The binder covers a surface made of exposed strand edges, a short helix and the neighbouring loops on a cyclophilin TM1367-like domain-containing protein from the TACK group. All structures and binding effects here are model predictions, and none comes from an experiment.

The target, possibly one domain of a longer protein: MIVSMYKHLSPLTVLHLSRKMPYETHAIRQRDTIVMPLNIIVGKEKSRSVYKRGDVVYSPQEGAIVVFLKNTTPSRAYNIIGEVEEGLDLLDSIKHAESIKIERIEEN

The starting 89-residue minibinder, which is the first lead: DYYDNYEVELDGDYVYLTDVNGVRRRYRIISTQDQGDIILYAARYDDPDVSDPKDQPYAIIQEDKKTGELVVEALLSANNDLIRFTRLQ

In silico complex, binder last:
């Protein structure tokens, strides 16, 4: 799966996430989200009133990257950081949990 | 890694960076976080001739709350970061 992280939305969150990579964690299915635990020290940044399928956020409260699998009105604070570019259907096929690696790539 | 060579000035919604050649560049603050002993600012280069601000580079500024000292913590390109998520065995 490929995610694009956008500096113009939550630049401090994106910076701190990038500094943690490469990182190994789990992709955990929670209903219509995939939760990937990764602790960084950040406060609230850019939020939205609704999130769409394929939106990628960081939750300071959960200490995790969260991917939305359907349109959702948020119940907690999220920092919007980007969107899934490729492989969202593969992510959506996870029934329980998978061990994953998260790493930066450079586009050529 | 080029943050030791800038003079940093904070003025309202803007950060001004002056390089070693005396070139002064204006950055608009878009995010601020108080982290206890320090304050972090994320500022986007403010070129009035650019039609899409998403294409501008960023400066991350750290303020020491006790001294008021401002330093460049990072300089970031406008490029999106691409992240690969791969299944482990």

Each trial modifies the current lead and is compared with it. Residues belong to the binder unless identified as the target's.

Q: Would ordering Tyr58Phe, Asn80His and Leu88Arg together give a better predicted binder than the current lead?

A: No, a worse one. Arg88, in the terminal loop, forms a salt bridge with target Glu24 but gives up leucine's contact with target Ile100 and Lys101. Phe58 adds target Pro11, and His80 hydrogen-bonds to target Ser4. The lost nonpolar contact may outweigh these gains, though the trial cannot separate the changes.

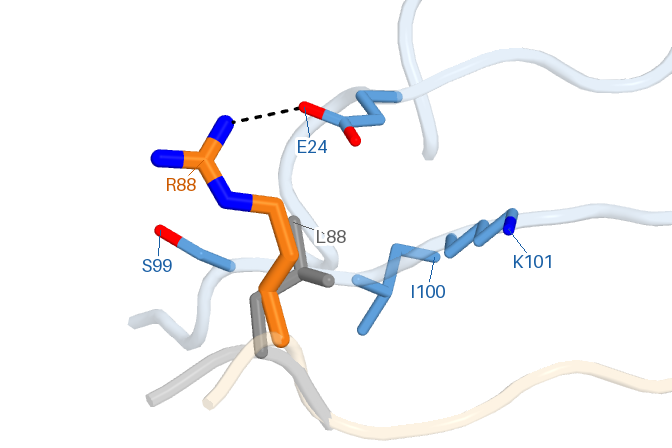
Leu88Arg beside target Glu24, Ser99, Ile100 and Lys101, with the old side chain gray, the new one orange and target residues blue. These views use one predicted model apiece and draw its polar contacts as dashes; some don't hold up in repeat predictions, and the text doesn't count them.

Q: Is the Gln35Tyr, Asn79Lys variant predicted to bind less well than the current lead?

A: No, it is predicted to bind better. Both positions lie in loops. Gln35 only grazes the target, whereas tyrosine rests against target Ile41 and hydrogen-bonds to its backbone and to target His16. Lys79 keeps the backbone bond to target Lys7 and reaches target Glu107 and Asn108. Either extension could help, despite Asp81 losing its salt bridge to target Lys7. Both changes are carried forward.

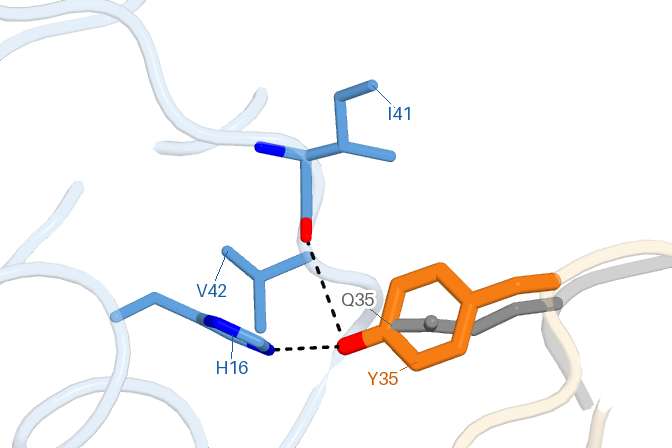
Gln35Tyr with target His16, Ile41 and Val42.

Q: How are Tyr35Phe and Arg84Tyr expected to affect the current lead?

A: The variant probably underperforms it. Phe35 still touches target Ile41, but without a hydroxyl it loses tyrosine's hydrogen bonds. Tyr84, in the binder's final strand, reproduces arginine's contacts with target Ile2, Glu103 and Ile105. The missing hydroxyl is a plausible cause, although contacts also shift elsewhere, with Leu82 losing side-chain contact with target Ile105.

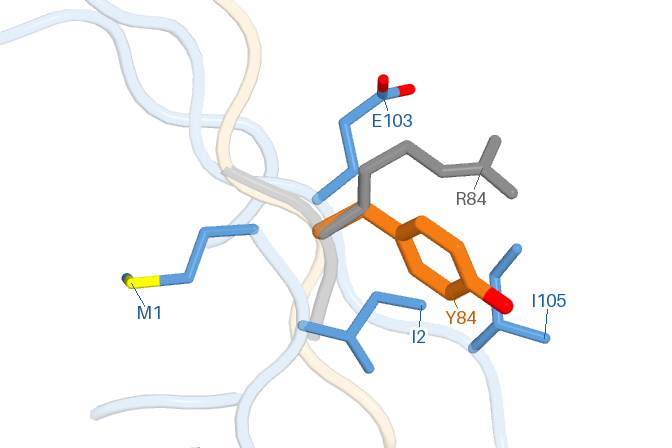
Arg84Tyr with target Met1, Ile2, Glu103 and Ile105.

Q: Would ordering Glu73Lys with Leu88Tyr improve predicted binding over the current lead?

A: No, predicted binding is worse. Glu73 sits on a strand facing Arg19 of the target helix, and reversing its charge removes that salt bridge. Tyr88 holds only target Ser99, losing target Glu24, Ile100 and Lys101. Both losses could matter, and again a replacement for Leu88 covers less of that patch.

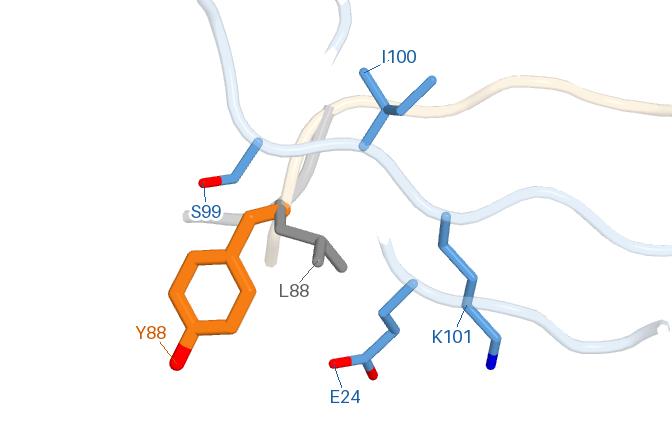
Leu88Tyr with target Glu24, Ser99, Ile100 and Lys101.

Q: Does the Ser31Thr, Leu76Ile variant have weaker predicted binding than the current lead?

A: Yes, much weaker. Thr31 loses serine's hydrogen bond to target Glu45 and shifts from target Pro11 to Leu12. Ile76 still touches target Lys7. Both strand positions gain a branch next to the backbone, which may fit poorly, but the contacts hardly explain so large a drop.

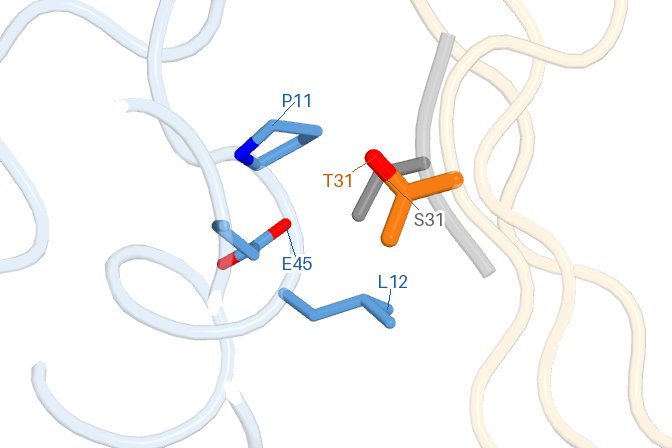
Ser31Thr with target Pro11, Leu12 and Glu45.

Q: How should Gln33Leu with Tyr35Gln compare with the current lead in the model?

A: It probably does worse. The amide of Gln33 can hydrogen-bond to the backbone of target Gly43 and Lys44, while leucine offers only nonpolar contact, here with target Leu12 and Val42. Gln35 bonds to target His16 but lets go of target Ile41. Together they appear to loosen the hold on this target loop.

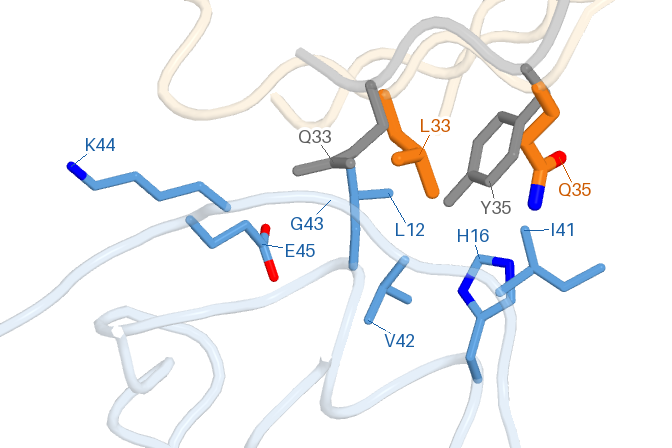
Gln33Leu and Tyr35Gln with target Leu12, His16, Ile41, Gly43 and Lys44.

Q: Would a design with Ala42Pro and Leu76Phe be a better order than the current lead, going by the prediction?

A: No, a far worse one. Pro42 still meets target Pro11 and Leu12, and Phe76 still meets target Lys7, but Ser31 loses target Glu45 and Asp81 loses its bond to target Ser18. Proline lacks a backbone NH and may distort its strand; the bulky ring at 76 could also contribute.

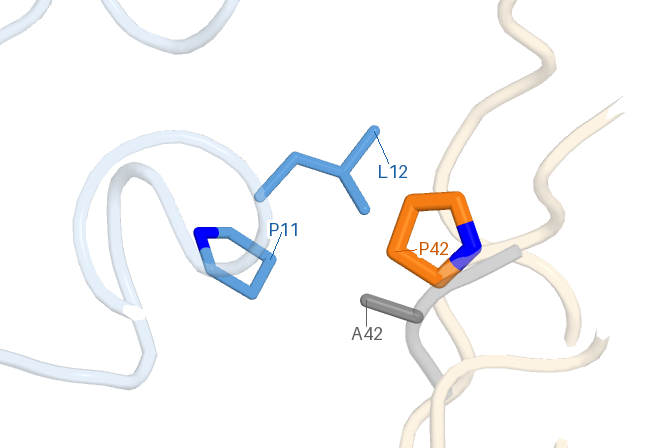
Ala42Pro with target Pro11 and Leu12.

Q: Is the Tyr35Trp, Glu73Val, Lys79Leu variant expected to bind less well than the current lead?

A: Yes, less well. Trp35 spreads across target Ile41, Val42 and Gly43 but loses tyrosine's hydrogen bonds. Val73 has only a backbone bond to target Arg19 in place of the salt bridge, while Leu79 preserves lysine's contacts. Added nonpolar surface and new salt bridges from Asp81 seem not to repay the polar losses.

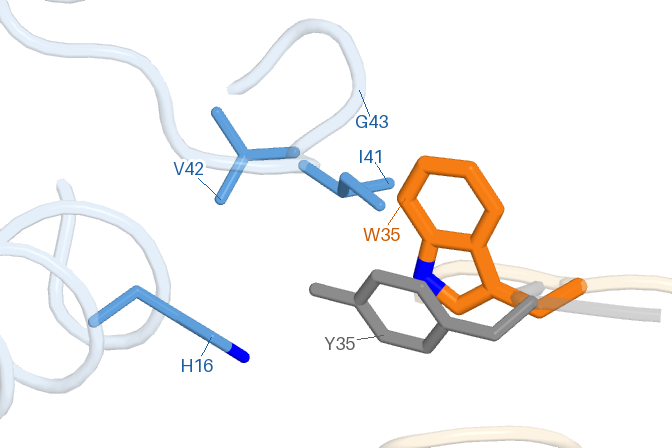
Tyr35Trp with target His16, Ile41, Val42 and Gly43.

Q: What do Lys79Asn and Leu82Lys do to predicted binding, relative to the current lead?

A: They probably weaken it. Asn79 no longer reaches target Glu107 and Asn108. Lys82, in the final strand, forms salt bridges with target Glu85 and Glu107 but loses leucine's contacts with target Ser4, Glu106 and Asn108. Exposed salt bridges compete with water and may bring little, though the reversion at 79 could equally explain the result.

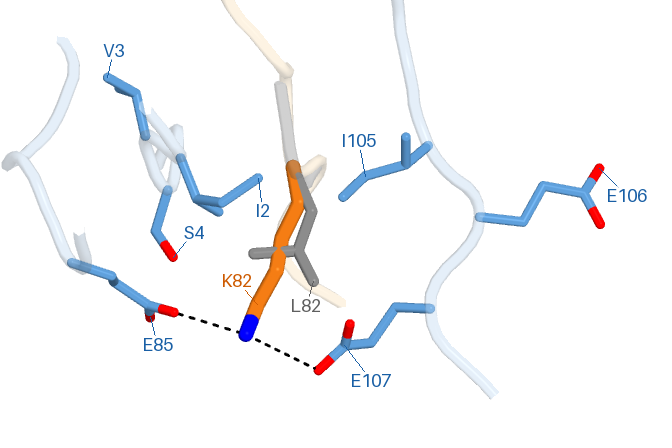
Leu82Lys with target Ser4, Glu85, Ile105, Glu106 and Glu107.

Q: Would ordering Leu76Arg, Arg84Lys and Phe85Tyr yield a better predicted binder than the current lead?

A: No, a far worse one. Arg76 brings positive charge near target Arg104. Tyr85 adds a hydroxyl to a nonpolar site, losing target Val3 and Ile102 while picking up target Ile100. Lys84 keeps arginine's contacts, so repulsion and the disturbed ring site are the likelier causes.

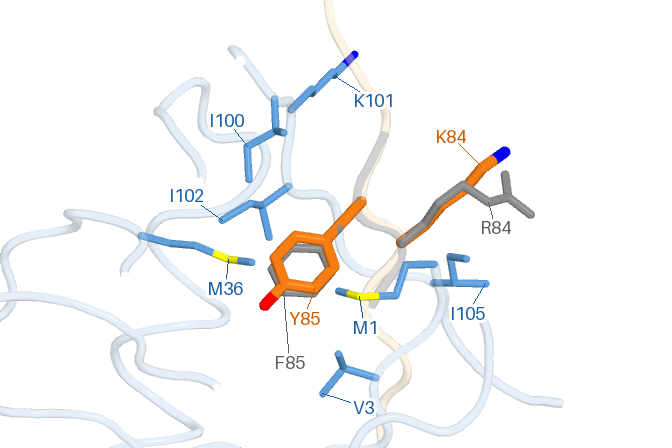
Phe85Tyr and Arg84Lys with target Met1, Val3, Met36, Ile100, Ile102 and Ile105.

Q: Does the model have the Leu40Tyr, Tyr58Trp, Lys79Ser variant binding less well than the current lead?

A: Yes, far less well. Tyr40 reaches target His16, while Tyr35 loses its bond to that residue. Trp58 trades target Lys7 for Pro11, which Ile30 stops touching. Ser79 falls short of target Glu107 and Asn108. The larger rings may crowd their neighbours over the target helix.

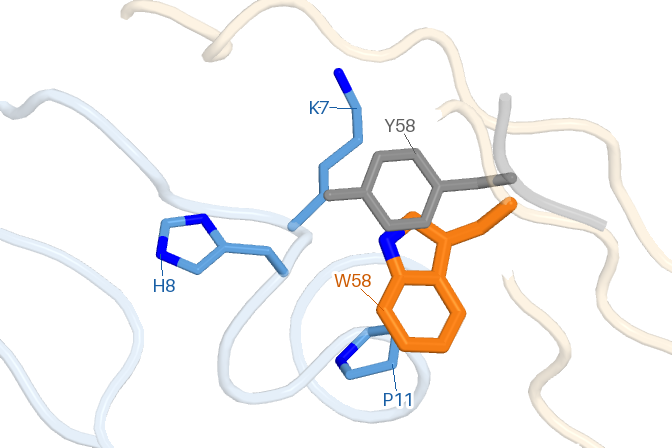
Tyr58Trp with target Lys7, His8 and Pro11.

Q: How is Ile83Arg with Phe85Trp expected to perform against the current lead?

A: It probably underperforms by a wide margin. The contacts alone do not show why: Trp85 keeps phenylalanine's partners, and Arg83 adds target Ile102 and a bond to target Ser18, although Asp81 loses side-chain contact with target Met5. Placing a charge between target Met5 and Met21 may be costly, as may enlarging the ring.

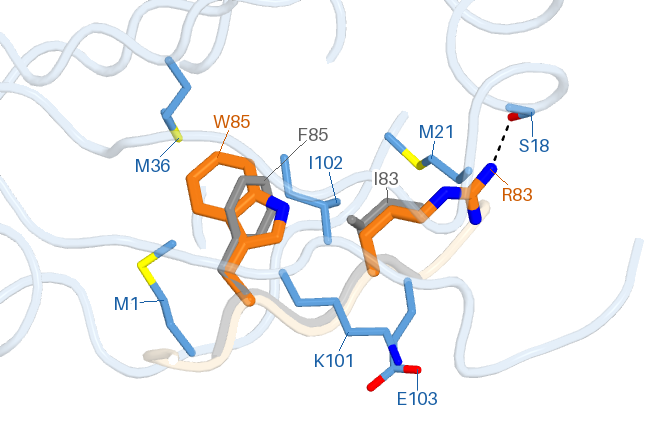
Ile83Arg and Phe85Trp with target Met1, Ser18, Met21, Met36 and Ile102.

Q: Would ordering Leu40Glu with Leu82Ser give a better predicted binder than the current lead?

A: No, an equivalent one, so the lead stays. Glu40 keeps target Leu12 and hydrogen-bonds to target His16, while Tyr35 loses its hydrogen bonds. Ser82 retains only target Ile105, including the backbone pairing. Either these positions are tolerant or the gains and losses cancel.

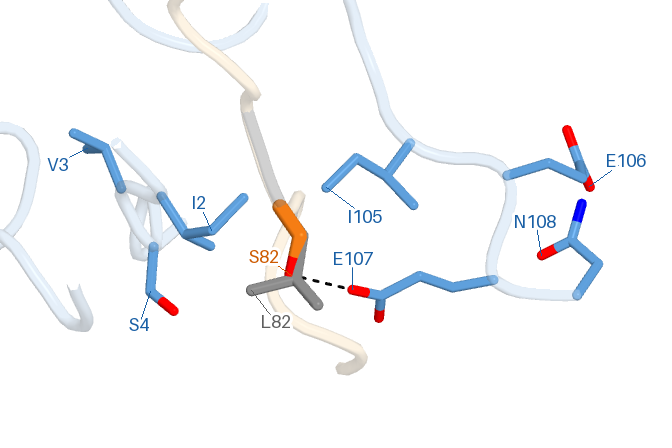
Leu82Ser with target Ser4, Ile105, Glu106 and Asn108.

Q: Is the Asp81Lys, Phe85Trp, Arg87Lys variant predicted to bind less well than the current lead?

A: Yes, far less well. Lys81 loses aspartate's bond to target Ser18 and places positive charge near target Arg104. Lys87 loses the salt bridge to target Glu98. Trp85 reaches further, to target Ile65 and Val67, but the extra contact does not appear to compensate and may reflect crowding.

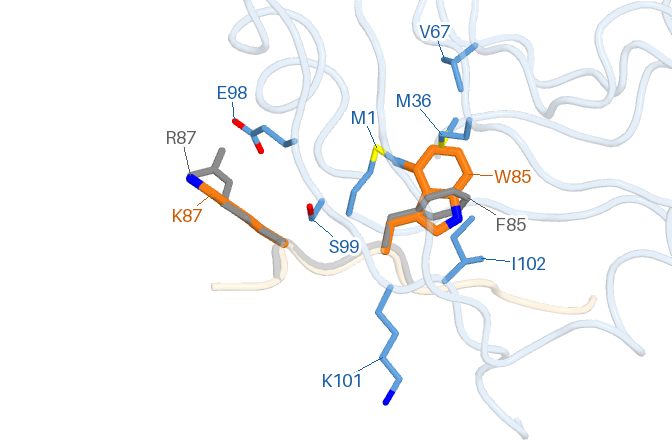
Phe85Trp and Arg87Lys with target Met1, Met36, Val67, Glu98 and Ile102.

Q: How do Ile38Val, Leu40Lys and Leu76Met compare with the current lead in predicted binding?

A: The variant probably outperforms it. Met76 adds target Leu15 to its contact with target Lys7, Ala74 also meets target Leu15, and Asp81 regains its salt bridge to target Lys7. Lys40 lies along target Leu12 and His16, despite the like charge of nearby target Arg19. Position 38 has no steady contact either way. Flexible, unbranched chains may suit this helix face, even though Tyr35 loses its bond to the target Ile41 backbone. All three changes are carried forward.

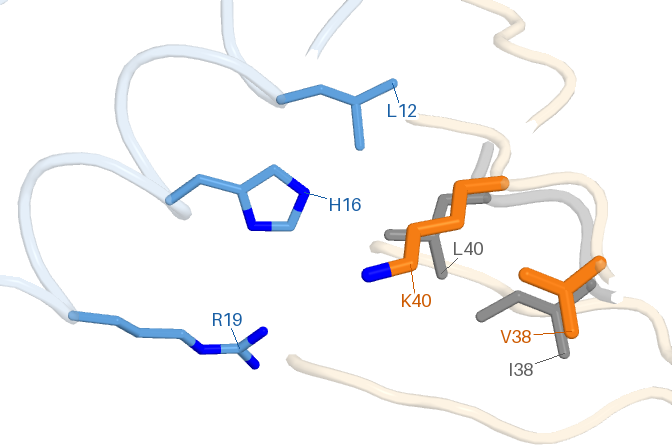
Leu40Lys and Ile38Val with target Leu12, His16 and Arg19.

Q: Would ordering Glu73His, Asp81Glu and Gln89Arg improve on the current lead's predicted binding?

A: No, it is predicted to be far worse. His73 replaces the salt bridge to target Arg19 with a hydrogen bond. The longer Glu81 bonds to target Ser18 but loses the salt bridge to target Lys7. Position 89 makes no lasting contact before or after. The lost charge pairs are the likeliest explanation.

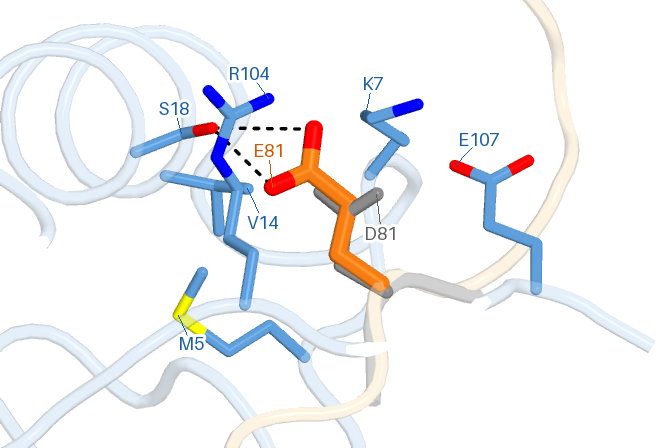
Asp81Glu with target Met5, Lys7, Ser18 and Arg104.

Q: Is the Ser51Thr, Ile60Val variant expected to bind less well than the current lead?

A: No, it is expected to bind better. Loop position 51 stays out of steady contact, and Val60, on a strand, touches target Leu12 and Leu15 just as isoleucine does, so direct contacts give no explanation. Elsewhere, Tyr58 gains a bond to the target His8 backbone and Ser77 one to target Lys7, while Asn80 loses one to target Ser4. The smaller valine may let the sheet settle closer. Both changes are carried forward.

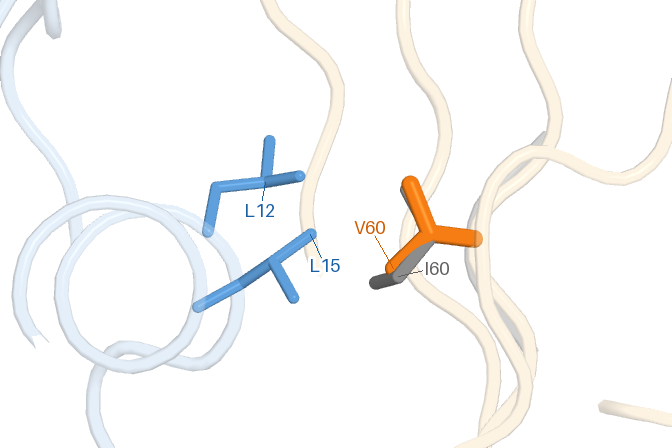
Ile60Val with target Leu12 and Leu15.

Q: How are Ser31Asn and Asn80Pro predicted to affect the current lead?

A: The variant probably falls far behind. Asn31 keeps the hydrogen bond to target Glu45 but leaves target Pro11. Pro80 still touches target Tyr6, yet the new bonds from Tyr58 and Ser77 disappear, as does Lys40's contact with target Leu12. Proline may constrain the loop, or position 31 may have little room for anything larger than serine.

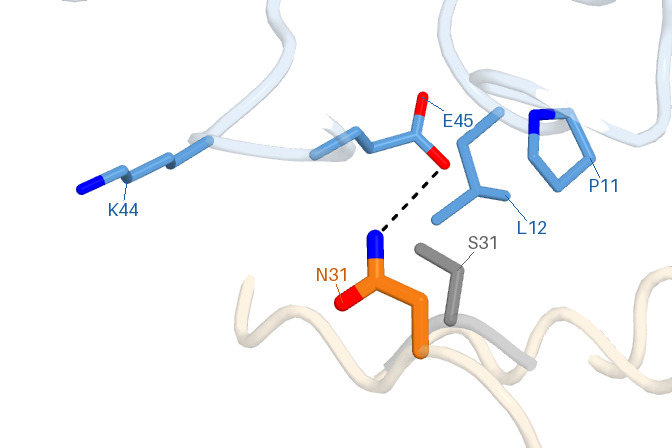
Ser31Asn with target Pro11, Leu12 and Glu45.

Q: Would ordering Tyr35Gln with Tyr58Thr give a better predicted binder than the current lead?

A: No, a worse one. Gln35 bonds to the target Ile41 backbone but loses target His16 and the ring's contact with target Ile41. Thr58 touches only target Pro11, leaving target Lys7 and His8, and Ser77 loses its backbone bond to target Lys7. Tyrosine's combination of ring and hydroxyl seems useful at these sites.

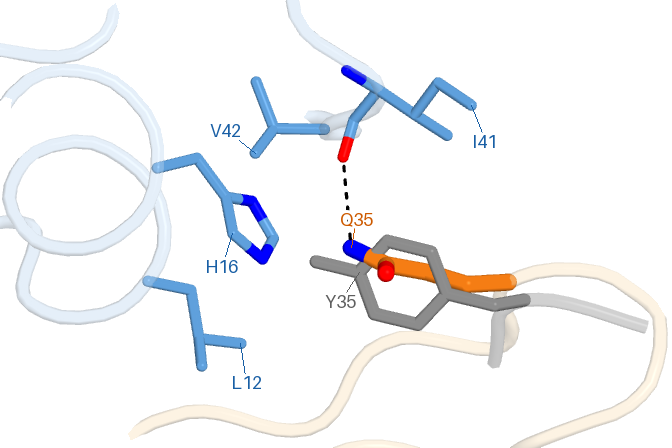
Tyr35Gln with target Leu12, His16, Ile41 and Val42.

The best design overall carries Gln35Tyr, Ile38Val, Leu40Lys, Ser51Thr, Ile60Val, Leu76Met and Asn79Lys. It is predicted to bind far better than the starting design, and its interface is modelled with confidence.

Its sequence: DYYDNYEVELDGDYVYLTDVNGVRRRYRIISTQDYGDVIKYAARYDDPDVTDPKDQPYAVIQEDKKTGELVVEALMSAKNDLIRFTRLQ

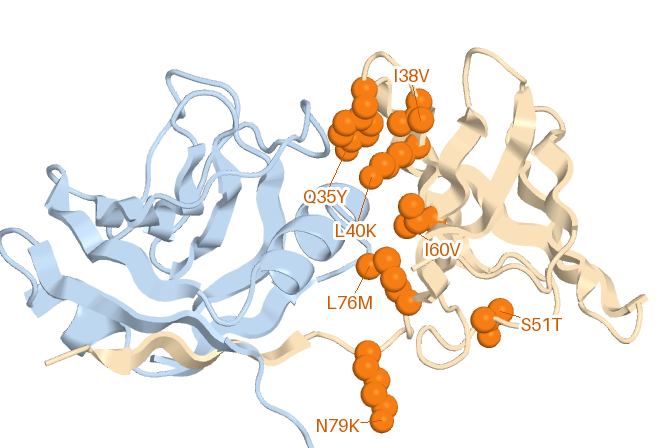
The final complex, with the target pale blue, the binder pale orange and side chains that differ from the start as orange spheres.

Because changes always come in groups, the preferences at single positions are inferences. The predictions favor a binder segment, residues 81 to 88, whose backbone pairs with target Met1, Val3 and Met5 on one side and target Ser99, Lys101, Glu103 and Ile105 on the other. Nonpolar Ile83, Phe85 and Leu88 cover the adjoining hydrophobic surface, while position 82 appears more forgiving.

Over the target helix, they favor small residues at 31, 42 and 60 and flexible chains at 40 and 76. At the rim they favor Gln33 for the target loop backbone, Tyr35 for target His16 and Ile41, and Tyr58 for target Lys7 and His8. Lys79 is retained, though its side-chain contacts are absent from the final model. The preferred charge pairs are Glu73 with target Arg19, Asp81 with target Lys7, and Arg87 with target Glu98.

The predictions disfavor designs with proline at 42 or 80, larger rings at 85, aromatic bulk at 40 or 76, or positive charge at 73, 76, 81 or 83. They also suggest that a new contact is seldom worth having if it displaces one that already fits.